The target is the IGFBP N-terminal domain of human cellular communication network factor 6.

Target sequence: RKQFCHWPCKCPQQKPRCPPGVSLVRDGCGCCKICAKQPGEICNEADLCDPHKGLYCDYSVDRPRYETGVCAYL

Starting minibinder: ALTIKQIKSLIKQELFRYLNYLKRITYKIIYELKEIRYLIYEITNINIRIIEELEKLLKEYIEIIEEYIYRIIEEIEKA

Structure prediction before any mutation:
């Protein structure tokens, strides 16, 4: 299995500045603040889709492993 | 109405969130136990084996939990 999260956390000292309309979220590892993934971008257990746009990570595109997905609207 | 594809992906997302939360807390505890054990050894030259055994037990527990969560995910993908 591919692991996307590693601990202890190693995060940049400064939080990223996200473009307008892009949510700043804590990553799926519970570690770092990141700019959330937008429609059509690659997502995984760490790189989360923007929750304020009603996006989810569509893992069905990654057969048969289902390790990564693509951010899609609900 | 949500599709089966959407439901499977959402459940998987929540299971990963829960697993990673547990892993993060567990590895943080293991790391702190190691720091305590190393500090005592540096000062006293004594390695406290009970602390080392707890580190190993916590690692075993989280690995078992991870395996069961992946089994759940596999069952969901089959459905």

All structures here are computer models of the two proteins together, and the outcomes are predicted from them rather than measured.

Problem: With the starting design as the reference, what does S9L in the binder's first helix do?

Solution: It is predicted to impair binding and is dropped. Ser9 rests against target Tyr56 and hydrogen-bonds to the backbone of target Tyr59, whereas the mutant cannot be placed reliably. Leucine's branched shape may fit poorly here.

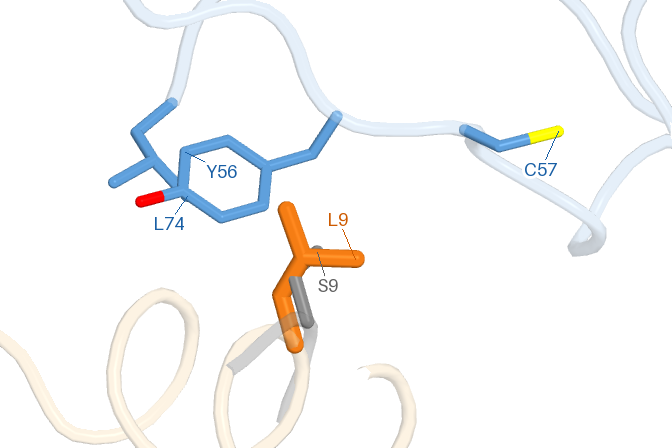
S9L near target Tyr56, Cys57 and Leu74, with the old binder overlaid on the new pose, the old side chain gray, the new one orange and target residues blue. In every panel, a dashed line is a polar contact in that particular model; only those that persist from model to model count as bonds in the text.

Problem: How does the binder fare with R24K in the first helix and E77L in the second?

Solution: It comes out slightly ahead in the prediction and becomes the reference. Lys24 keeps arginine's contact with target Trp7 and hydrogen-bonds to the backbone of target Gly30. Leu77 meets target Tyr66 as glutamate does, perhaps suiting the ring better. Some packing elsewhere is lost, and neither substitution can be credited alone.

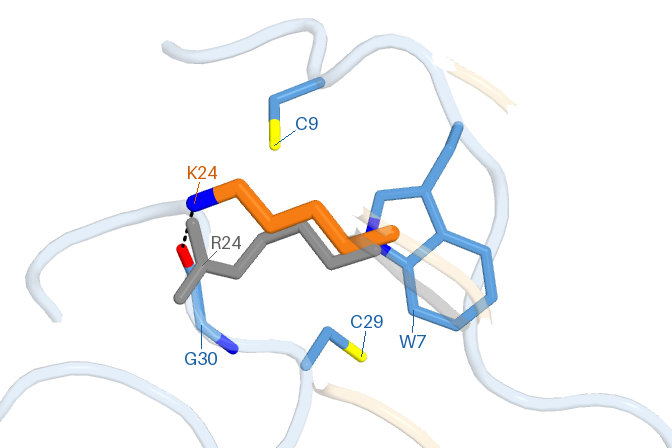
R24K beside target Trp7, Cys9, Cys29 and Gly30.

Problem: What follows from N20M in the first helix?

Solution: The mutant falls far behind in the prediction. Binder Asn20 lies against target Trp7 and hydrogen-bonds to the backbone of target Gly28. Methionine is longer and cannot donate that bond, which may explain why no dependable pose emerges.

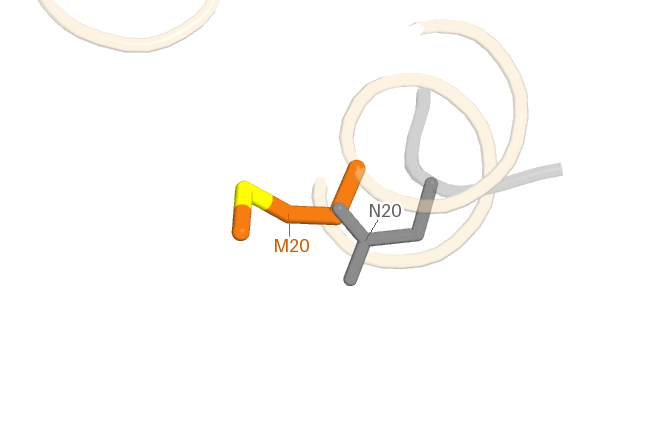
N20M, with the old binder overlaid on the new pose.

Problem: What if Q6E in the first helix accompanies I65L in the second?

Solution: Predicted binding is impaired, and the reference stays. Binder Gln6 touches target Tyr56 and Leu74, while binder Ile65 has no consistent partner on the target. The mutant's placement is uncertain. A charge beside those largely nonpolar side chains could be costly, but I65L may also contribute.

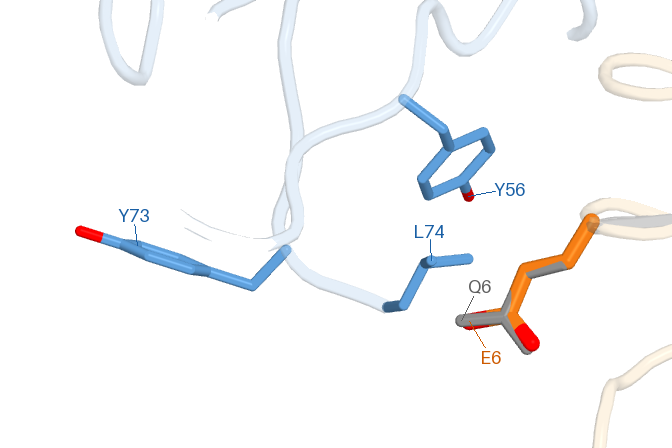
Q6E near target Tyr56, Tyr73 and Leu74.

Problem: How does N20Q, which lengthens the binder's amide side chain by one carbon, compare?

Solution: It is predicted to impair binding greatly, so Asn20 stays. A defined seat against target Trp7 and Gly28 gives way to an unreliable pose. Since the amide is retained, its exact reach probably matters.

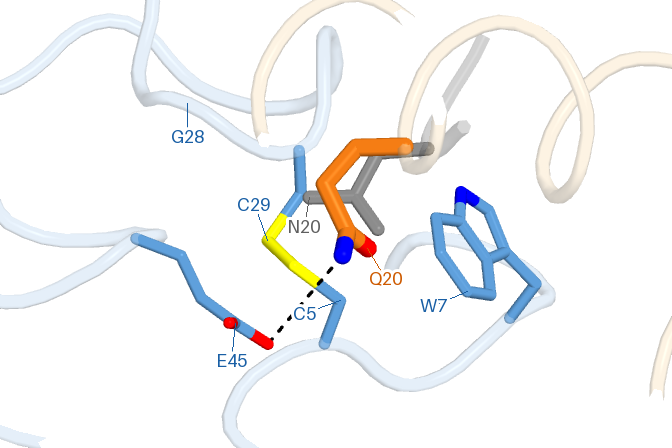
N20Q among target Cys5, Trp7, Gly28, Cys29 and Glu45.

Problem: What happens when K12L joins N20M in the first helix?

Solution: The pair comes out behind in the prediction and is discarded. Leu12 preserves lysine's contact with target Tyr59. Met20 touches target Cys5, Trp7, Gly28 and Glu45 but lacks asparagine's hydrogen bond. Binder Ser9 also loses its bond to target Tyr59, and binder Glu67 its salt bridge to target Arg1. New contacts from binder Leu10 and Gln13 apparently do not compensate.

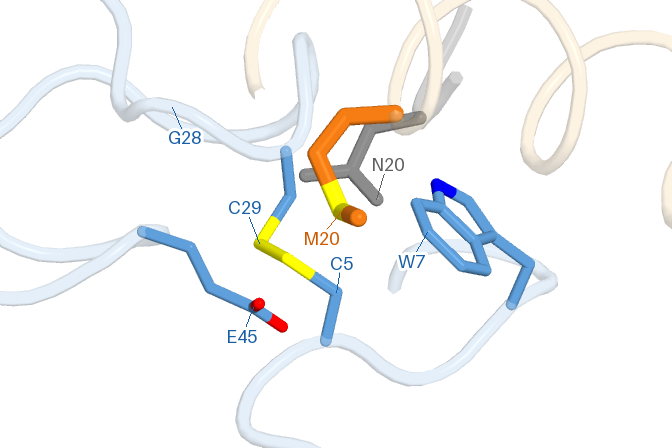
N20M with target Cys5, Trp7, Gly28, Cys29 and Glu45.

Problem: What does K78Y do at the end of the second helix?

Solution: It impairs predicted binding and is not kept. Lys78 only grazes target Tyr66, while Tyr78 packs against it and forms a hydrogen bond involving backbone. The first helix gains packing too, but binder Leu77 loses its hold on Tyr66. That trade may be unfavorable, though the contacts do not settle it.

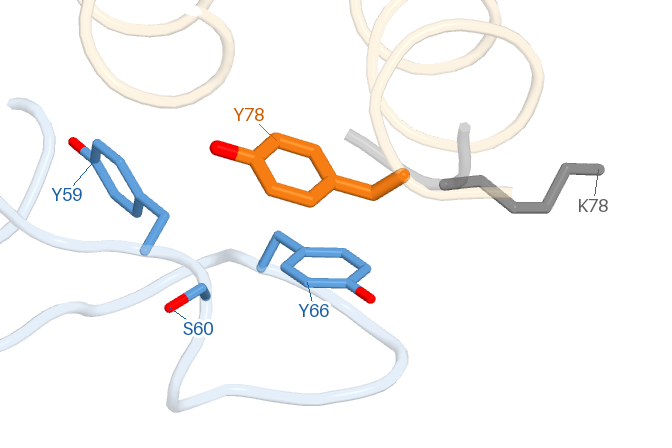
K78Y near target Tyr59, Ser60 and Tyr66.

Problem: Where do Q13K in the first helix and K78F leave the design?

Solution: It stays about level in the prediction, and the reference stands. Binder Gln13 hydrogen-bonds to target Tyr59 and Lys78 brushes target Tyr66, but neither replacement makes a lasting contact. The binder also sits differently, so little can be inferred about either position.

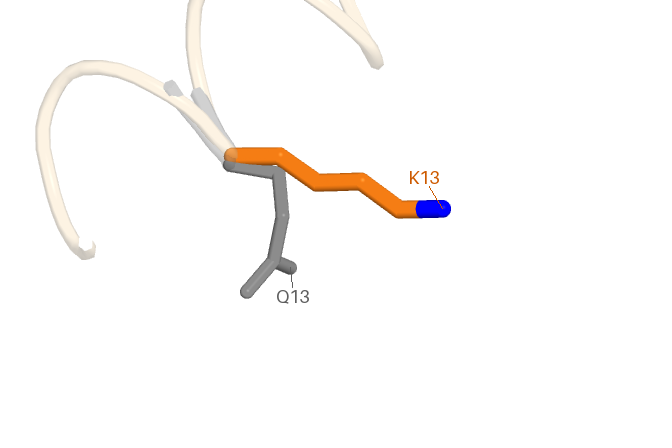
Q13K, with the old binder superimposed on the new pose.

Problem: What comes of placing rings in both helices with Q6F and L77Y?

Solution: The prediction puts this mutant behind the reference. Phe6 meets target Tyr56 and Leu74, as glutamine does, and Tyr77 extends beyond target Tyr66 to Tyr59 and Ser60. However, binder Ser9 and Asn20 lose their bonds to the backbone of target Tyr59 and Gly28, respectively. The added bulk may shift the binder, though either ring could be responsible.

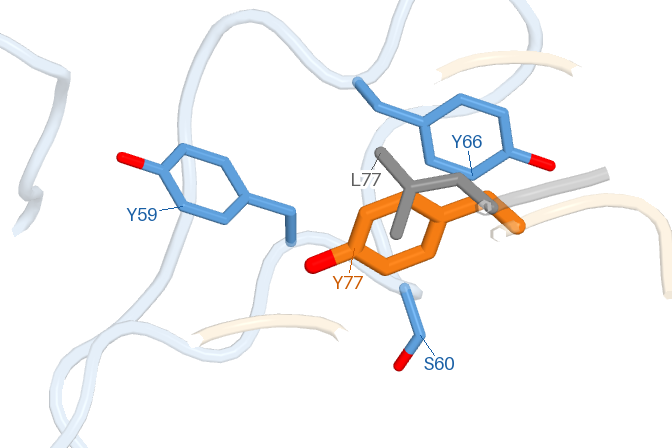
L77Y beside target Tyr59, Ser60 and Tyr66.

Problem: How does the binder respond to S9M?

Solution: Predicted binding improves slightly, making this the reference. Serine's hydrogen bonds to the backbone of target Cys57 and Tyr59 give way to packing across target Tyr56, Tyr59 and Ser60, and binder Leu2 now reaches target Leu74. Flexible, unbranched methionine may follow a surface that leucine cannot.

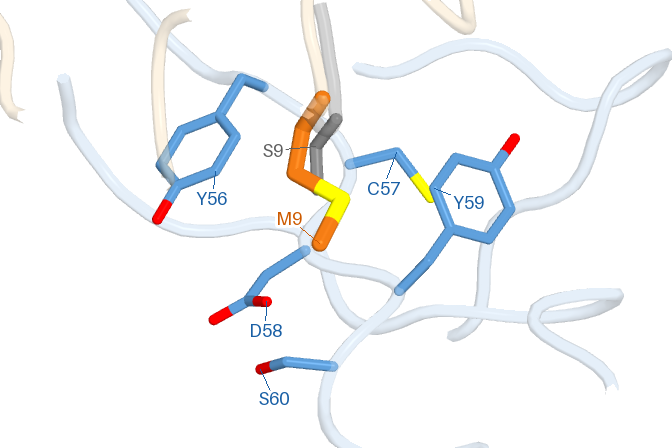
S9M alongside target Tyr56 through Ser60.

Problem: What is the effect of Q6M?

Solution: The prediction hardly moves, so Gln6 remains. Both side chains lie against target Tyr56 and Leu74, suggesting that the amide is dispensable. Elsewhere, binder Tyr31 gains target Pro8 while binder Leu2 loses Leu74.

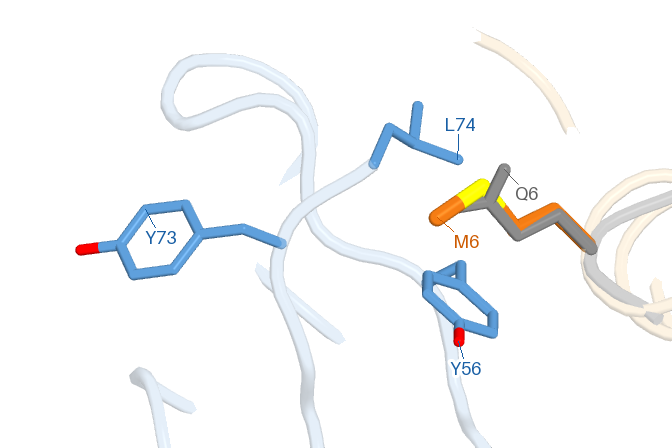
Q6M near target Tyr56, Tyr73 and Leu74.

Problem: What about R37Y, farther along the first helix?

Solution: This mutant comes out ahead in the prediction and is the new reference. Neither arginine nor tyrosine consistently touches the target here, and binder Phe16 loses contact with target Glu45, so the contacts do not explain the gain. An effect on the binder's own fold is possible.

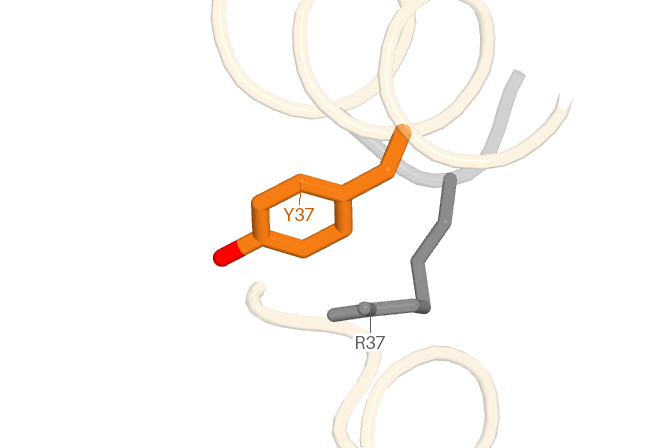
The R37Y substitution in the binder.

Problem: What does K5N do near the start of the first helix?

Solution: Predicted binding is essentially unchanged, and Lys5 is retained. Its salt bridge with target Asp58 is exchanged for hydrogen bonds to target Asp58 and Ser60, which seem to serve about equally well.

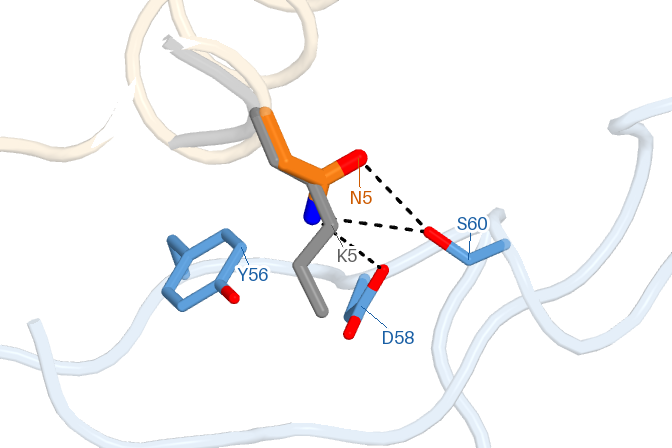
K5N with target Tyr56, Asp58 and Ser60.

Problem: How does R17K, in the middle of that helix, perform?

Solution: It roughly ties in the prediction and is not adopted. Arg17 skims target Gly28 and Leu48, and Lys17 skims only Gly28. With the charge conserved and contact so light, little is probably at stake.

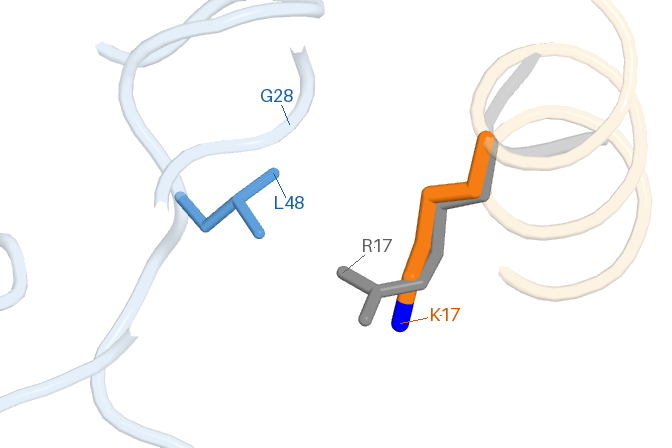
R17K near target Gly28 and Leu48.

Problem: What results from K24V in the first helix?

Solution: It is predicted to improve binding and is carried forward. Valine gives up lysine's hydrogen bond to the backbone of target Gly30 but still packs against target Trp7 and Gly30, adding Cys9. A compact nonpolar group appears to suit this patch. Binder Met9, Gln13 and Phe16 also pick up target Tyr66, Leu48 and Glu45, respectively.

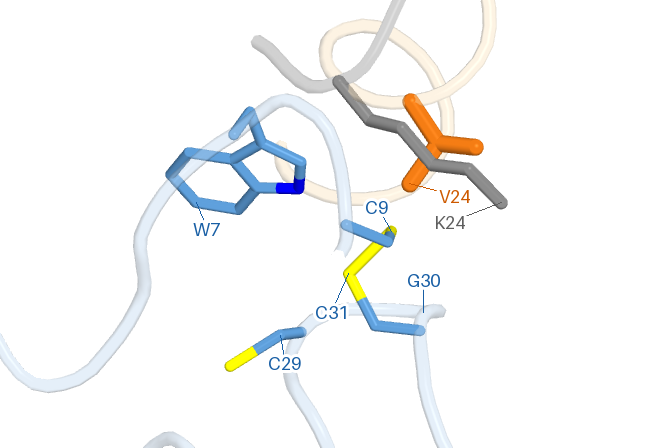
K24V among target Trp7, Cys9, Cys29, Gly30 and Cys31.

Problem: How do K5E and L77I fare together, one in each helix?

Solution: They come out slightly behind in the prediction and are set aside. Glu5 forfeits lysine's salt bridge to target Asp58 and may be repelled by it, while Ile77 keeps leucine's contact with target Tyr66. Binder Glu74 gains a salt bridge to target Arg1, but binder Val24 loses target Trp7 and Cys9. The effects of the two substitutions cannot be separated.

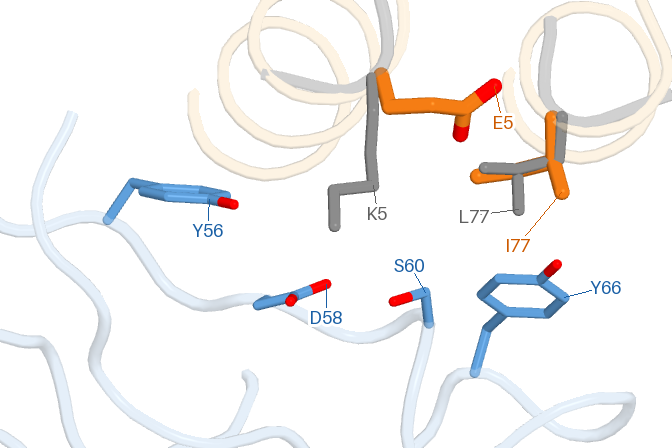
K5E and L77I with target Tyr56, Asp58, Ser60 and Tyr66.

The best design carries S9M, R24V, R37Y and E77L. It comes out far ahead of the start in the prediction, with moderate confidence in its modeled interface.

Final sequence: ALTIKQIKMLIKQELFRYLNYLKVITYKIIYELKEIYYLIYEITNINIRIIEELEKLLKEYIEIIEEYIYRIIEEILKA

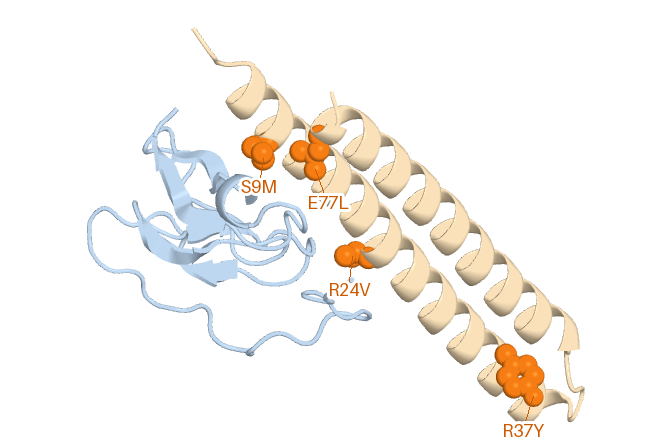
The final complex, with the target pale blue, the binder pale orange and side chains that differ from the start as orange spheres.

Against this target, the predictions favor a first helix that spans two aromatic patches. At target Trp7, they favor binder Asn20, whose short amide hydrogen-bonds to target Glu45 and the Gly28 backbone, together with a compact nonpolar residue at position 24 and packing from Lys23 and Tyr27. Around target Tyr56 and Tyr59, they slightly prefer flexible methionine to serine at binder position 9, accept glutamine or methionine at 6, and accept lysine or asparagine at 5 as a partner for target Asp58. Binder Lys12, Gln13 and Phe16 fill the stretch between the patches. On the second helix, Leu77 meets target Tyr66, while Glu67 and Tyr70 engage target Arg1. Tyrosine is also favored at binder position 37, for reasons the interface does not reveal.

The predictions argue against lengthening binder residue 20, placing leucine at 9 or placing tyrosine at 78. Less certainly, because they are tested only in pairs, acidic residues at 5 or 6 and rings at 6 and 77 are disfavored. Extra contacts alone are a poor guide to predicted binding, so weigh each against the contacts it displaces.